# Changing a minibinder against a Flavobacterium protein

The target was a carboxypeptidase regulatory-like domain-containing protein from an unclassified Flavobacterium.

Target sequence: MFRILLFFLISALSFSQTHTITGVISDAINKPLESANIIAKPLQEKANLKFAIEDNKGRYRLELDKGVKYEITVSYIRFVEEILFLEPNSTFATYDFKLKPTG

Starting minibinder: GRVRLREIEIEAPAGENVMRLRARHDAEEIRREPEALAGAPRRTADNYERNAERLARRLGDDPERAREQIEIAARLYRRIAEKILELARQ

Predicted starting complex, target first:
């Protein structure tokens, strides 16, 4: 009885763990593109989007749930949208995105 | 100088789920440049609101739900900006 209850408590804590992805969004000449729209769509049945937050130096931070596959979309007006499919497998990872202008 | 981080966590209901945004900022930067630091999440909120319909259609399966979540996120970004300014007054 108590071992089953403890197992549920441990599982609940593990379920709340997150993985952090950081990086810079830039153009072709490495100029930072601040305030890009960075959205992670989970590939599970429930569609609960995750959103990145940016600092004032153009670096983003995106927190993702452990064990969930995501389609990460990075968009900026007048730039071609970038897409990354990712299943987070470490506590911290860096992904930089370099966007191309639409023309 | 040593880096001391302040963590800001804002949550809101989003349908049956909770939407959460977490920001981490240098405490000295908050004290020194609070308006510049708050400007970034404000601009992000503006961009999401401006682009909400387009982004929702690109995200696919349920555009109305996606638009709602984007608008909630924009409000959370604004609350982060407000919290930055609040912390700067401490």
């Amino acid at each position: 009885m108590f071992r089953i209850l403890l197992f549920f408590l441990i599982s609940a804590l593990s379920f709340s763990q997150t993985h952090t992805i950081t990086g810079v969004i830039s153009d072709a000449i490495n100029k930072p593109l601040e305030s890009a729209n960075i959205i992670a769509k989970p590939l599970q049945e429930k569609a609960n989007l995750k959103f990145a937050i940016e600092d004032n130096k153009g670096r983003y931070r995106l927190e993702l749930d452990k064990g969930v596959k995501y389609e990460i979309t990075v968009s900026y007006i007048r730039f071609v949208e970038e897409i990354l499919f990712l299943e987070p497998n470490s506590t911290f990872a860096t992904y930089d995105f370099k966007l191309k202008p639409t023309g | 100088g040593r880096v001391r981080l302040r963590e800001i966590e804002i949550e809101a209901p989003a349908g049956e789920n909770v939407m959460r945004l977490r920001a981490r900022h240098d405490a000295e930067e908050i004290r020194r440049e609070p308006e510049a630091l708050a400007g970034a999440p404000r601009r992000t909120a503006d961009n999401y609101e401006r682009n909400a319909e387009r982004l929702a259609r690109r995200l696919g399966d349920d555009p109305e739900r996606a638009r709602e979540q984007i608008e909630i996120a924009a409000r959370l970004y604004r609350r982060i900006a407000e919290k930055i300014l609040e912390l700067a007054r401490q």

Every structure and binding effect described here was computed, and none was measured.

## Trial 1: A73K

We began with A73K, in the binder's third helix, and it gave a large predicted loss. The alanine had rested against the target's F51, whereas the lysine variant could not be placed reliably on the target. A long, charged side chain probably fitted poorly where a methyl group had met an aromatic ring. The starting design remained our template, the best design so far.

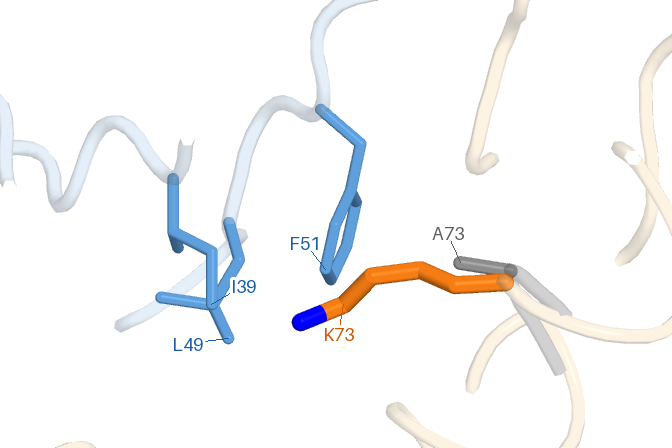
Binder change A73K, overlaid on the earlier pose near target I39, L49 and F51, with the old side chain gray, the new one orange and target residues blue. Each close-up shows one of several predicted models, with close polar atoms joined by dashes; a bond that most other predictions lack is treated as absent in the text.

## Trial 2: L37M and D61E

With L37M and D61E, the design was expected to be a weaker binder. Binder L37, in the second helix, had lain against target N56, and D61, in a loop, had formed a salt bridge with target K41. Both changes look conservative, yet the model found no convincing arrangement. Length and shape may have mattered at either position, and we kept neither change.

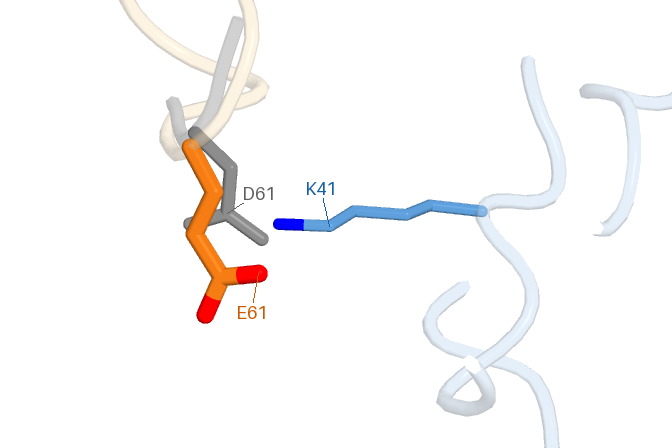
Binder change D61E beside target K41.

## Trial 3: R22H

R22H, on the second strand, left predicted binding about the same. The arginine had made a salt bridge with target E63; the histidine instead leaned on target R61, with a backbone hydrogen bond. Elsewhere, binder A40 reached target N56, while L21 lost contact with target F51 and E29 lost its hydrogen bond to N56. These exchanges may have balanced out, and the template kept arginine.

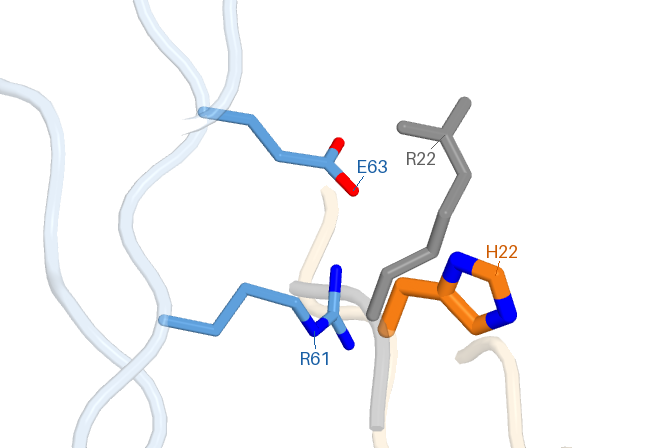
Binder change R22H with target R61 and E63.

## Trial 4: L21Q and A40M

A large predicted loss followed L21Q and A40M. On the binder's second strand, L21 had covered part of target F51, while A40, in the second helix, had only grazed target S35. No dependable pose emerged. Glutamine may have been too polar for the ring, or methionine awkward at position 40, but the pair could not tell us which. Both were dropped.

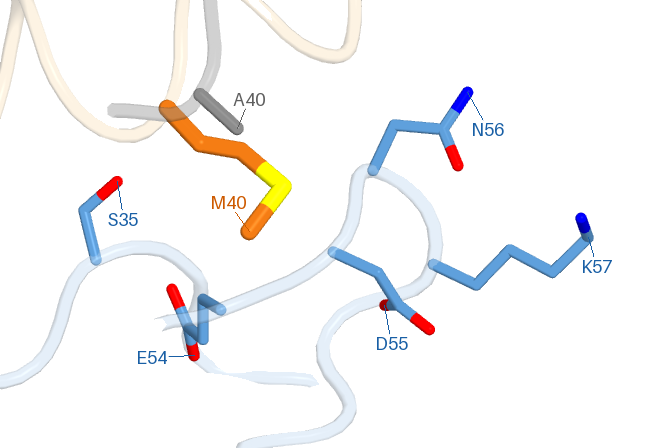
Binder change A40M, overlaid on the earlier pose near target S35, E54, D55, N56 and K57.

## Trial 5: R43L and A73I

Next came R43L with A73I, expected to make a weaker binder. Leucine could not replace the salt bridge from R43, in the second helix, to target E34, and isoleucine added bulk where A73 had met target F51. Either could have been responsible, and the pose was too uncertain to say more. The template stayed as it was.

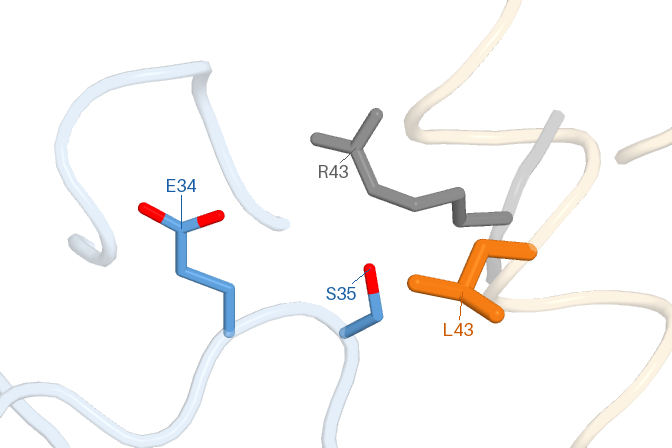
Binder change R43L near target E34 and S35.

## Trial 6: L21R and R24V

L21R and R24V, both on the second strand, produced a predicted loss and were set aside. Binder R24 had sat close to the equally positive target R61, so valine should have removed a repulsion. However, arginine at 21 replaced a hydrophobic partner of target F51. We had no trustworthy pose, though this result and trial 4 were both consistent with a preference for a nonpolar residue at 21.

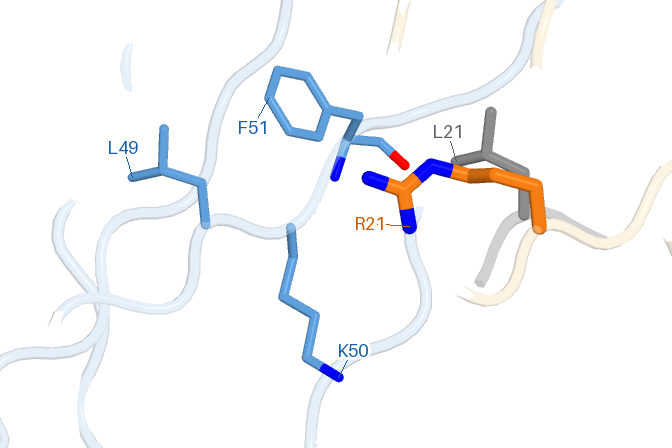
Binder change L21R, overlaid on the earlier pose near target L49, K50 and F51.

## Trial 7: Y48F

Y48F, in the second helix, brought a large predicted gain. The tyrosine had nestled against target N37, I39 and F51 and made a hydrogen bond to the backbone of I38. Phenylalanine kept the packing and gave up that bond.

Why might removing a hydrogen bond help? A hydroxyl must shed water to enter an interface, and an imperfect bond may not repay that cost. A bare ring plausibly suited this largely hydrophobic patch better. Y48F was carried forward in the new template.

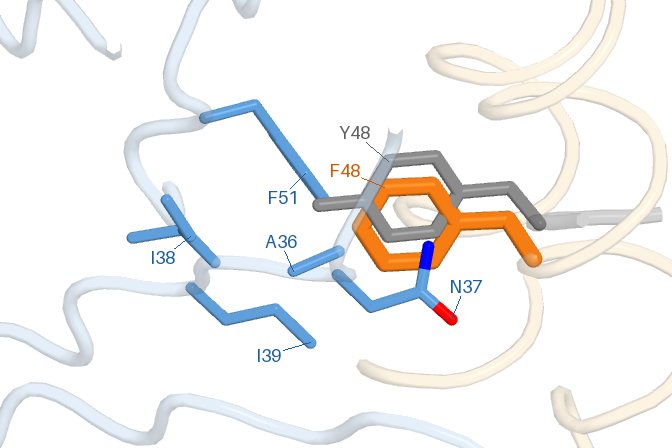
Binder change Y48F among target A36, N37, I38, I39 and F51.

## Trial 8: L55N and L59E

Combining L55N and L59E gave a design expected to be a much weaker binder. Both leucines, in the second helix, had touched target I39. L55 had also met N37, and L59 had lain against K41, with a backbone hydrogen bond to it. The variant had no reliable pose. Glutamate near a lysine might seem attractive, but the polar replacements probably deprived I39 of hydrophobic cover. The template kept both leucines.

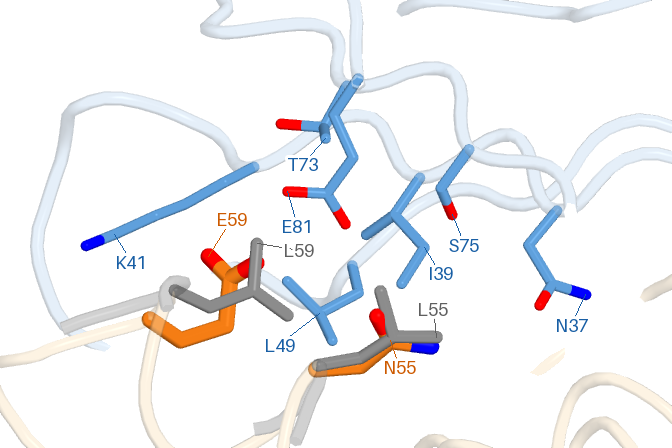
Binder changes L55N and L59E near target N37, I39, K41, L49, T73, S75 and E81.

## Trial 9: T44H and Y77V

For T44H with Y77V, the result was a large predicted loss. In the second helix, T44 had only brushed the target, whereas histidine pressed against target S35, A36 and I53 and hydrogen-bonded to the A36 backbone. In the third helix, valine still touched I53 but lacked Y77's hydrogen bond to the target's A52 backbone.

Binder L21 also lost I53, and R54 lost its bond to target S75. The histidine's new contacts evidently did not rescue the pair, which we discarded.

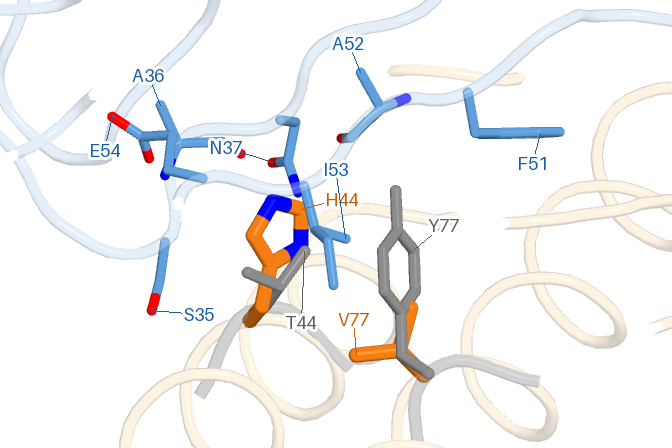
Binder changes T44H and Y77V with target S35, A36, N37, F51, A52, I53 and E54.

## Trial 10: R24E and L55R

R24E and L55R together were expected to make a far weaker binder. Glutamate at 24 turned the repulsion with target R61 into a salt bridge. But arginine at 55 scarcely reached target N37 and S75, abandoning leucine's packing on N37 and I39. Nearby, binder N51 lost its hydrogen bond to N37, and R54 lost its links to target S75 and E81. That disruption probably outweighed the new salt bridge, and neither change was kept.

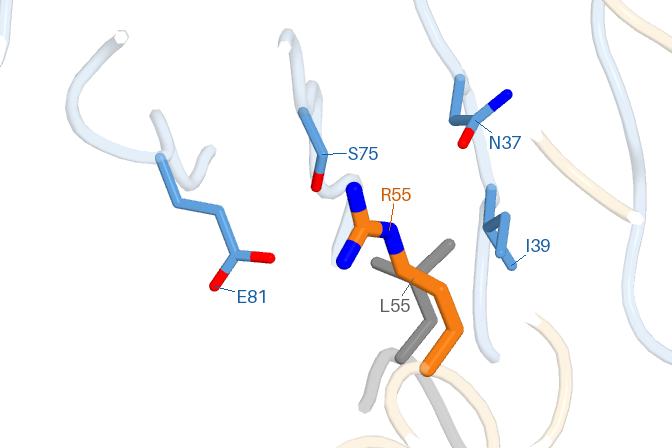
Binder change L55R near target N37, I39, S75 and E81.

## Trial 11: A40I and A66Y

We then had A40I with A66Y, and a predicted gain. Both alanines had made only glancing contact. Isoleucine at 40 settled against target E34 and N56, with a backbone hydrogen bond to S35, while tyrosine at 66, in the third helix, lay against target K41 and L49. Binder L21, A23 and H25 gained contacts with target A52, I53 and D55 respectively, although I70 lost I39.

The larger side chains seemed to fill unused space, though we could not divide the credit. Both entered the template.

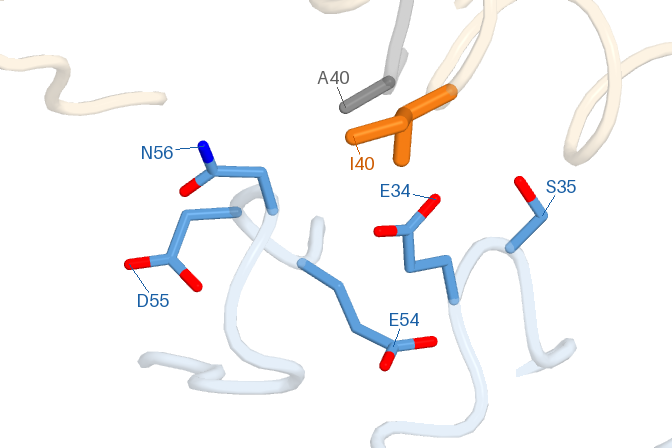
Binder change A40I beside target E34, S35, E54, D55 and N56.

## Trial 12: R65D

R65D, in the third helix, made no appreciable difference to predicted binding. Arginine had touched target K46 and hydrogen-bonded to N48 and the A47 backbone; aspartate hardly reached A47. Binder A14 and Q69 also lost bonds to N48, while N17 gained contact there and E29 bonded to target N56. The arginine's contacts apparently counted for little or were compensated. The template was unchanged.

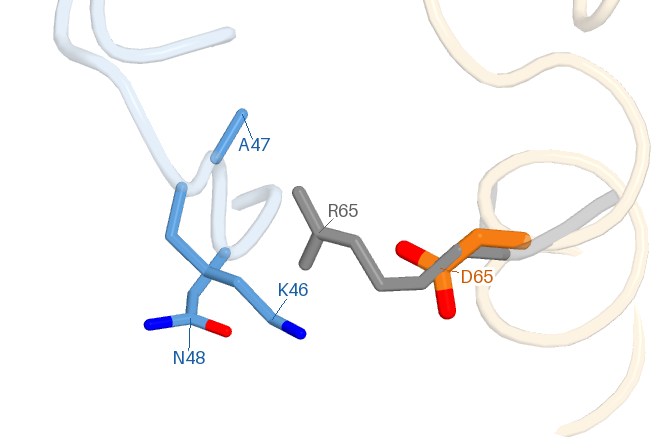
Binder change R65D near target K46, A47 and N48.

## Trial 13: L59W

L59W was expected to be a weaker binder. Tryptophan retained leucine's packing on target I39, K41 and L49, and traded the backbone hydrogen bond to K41 for a bond to target E71. Elsewhere, binder L21, R54 and Y77 lost contacts with target A52, S75 and F51 respectively. Binder R22 came near the like-charged target R61, though E29 gained a bond to N56. The bulky ring may have nudged the interface out of place, and leucine stayed.

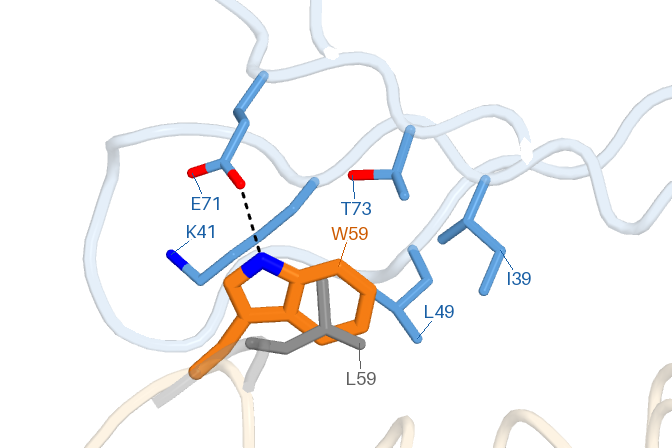
Binder change L59W among target I39, K41, L49, E71 and T73.

## Trial 14: A23I and A73L

A23I plus A73L led to a large predicted loss. Like the alanines, isoleucine on the second strand touched target I53 and leucine touched target F51. But the pose shifted: binder L21 came away from F51 and A52, and A14 lost its backbone bond to target N48. These alanines had already been in contact, so extra bulk may have pushed the surfaces apart. We retained both alanines.

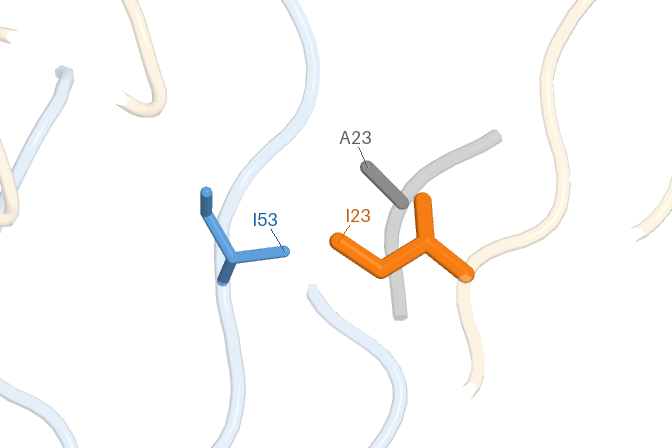
Binder change A23I against target I53.

## Trial 15: A23E and I40V

The outcome of A23E with I40V was a predicted loss. Glutamate still touched target I53, and valine preserved isoleucine's contacts with target E34, S35 and N56. Binder A14, L21 and H25 lost contacts with target N48, A52 and D55, while N17 and I70 gained N48 and I39. A charge beside I53 may have been costly, or valine a looser fit, but the contacts did not settle it. Neither change was adopted.

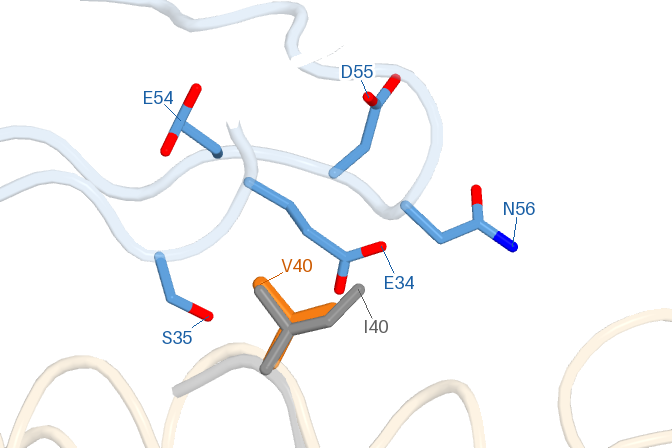
Binder change I40V beside target E34, S35, E54, D55 and N56.

## Trial 16: R65K

With R65K, predicted binding held roughly level. Lysine kept the hydrogen bond to the target's A47 backbone but not the contacts with K46 and N48, and binder Y77 lost contact with target F51. Together with the aspartate result, this suggested that position 65 tolerated either charge. The template kept arginine.

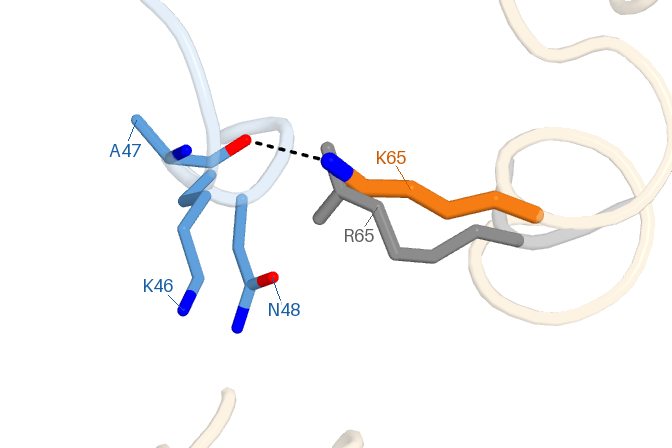
Binder change R65K near target K46, A47 and N48.

## The resulting design

The overall best design carried Y48F, A40I and A66Y. It was expected to be a much stronger binder than the starting design, and its interface was modelled with confidence.

Final sequence: GRVRLREIEIEAPAGENVMRLRARHDAEEIRREPEALAGIPRRTADNFERNAERLARRLGDDPERYREQIEIAARLYRRIAEKILELARQ

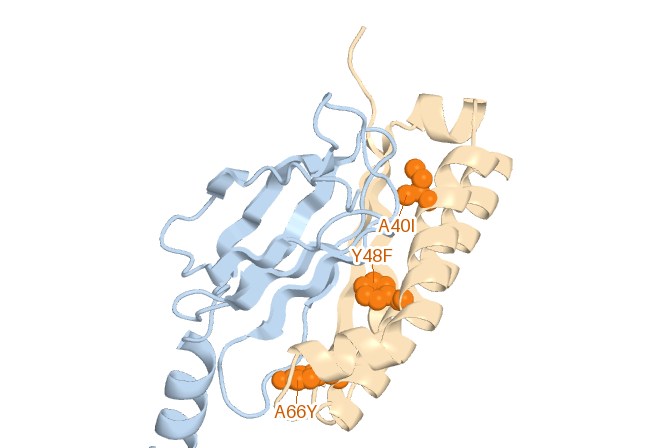
The final complex, with the target pale blue, the binder pale orange and side chains that differ from the start as orange spheres.

## What this target wants from a binder

The predictions favored hydrophobic cover over target I39, F51 and I53. On the binder, that meant phenylalanine at 48, the one gain traced to a single change, and leucine at 59. Paired changes also supported keeping L21, L55 and Y77, with its bond to the target's A52 backbone.

Size appeared to depend on the available room. Isoleucine at 40 and tyrosine at 66 were favored together where alanines had hardly reached the target. At 23 and 73, where alanine already touched it, every variant with a larger residue brought a predicted loss.

Around this core, binder R43 and D61 paired with target E34 and K41, and R54 and R58 with E81, though their individual worth was not isolated. Positions 22 and 65 tolerated the changes tried. The predictions argued against putting charged or polar groups on the hydrophobic patch, enlarging residues that already fit, or sacrificing packing for a new salt bridge or hydrogen bond.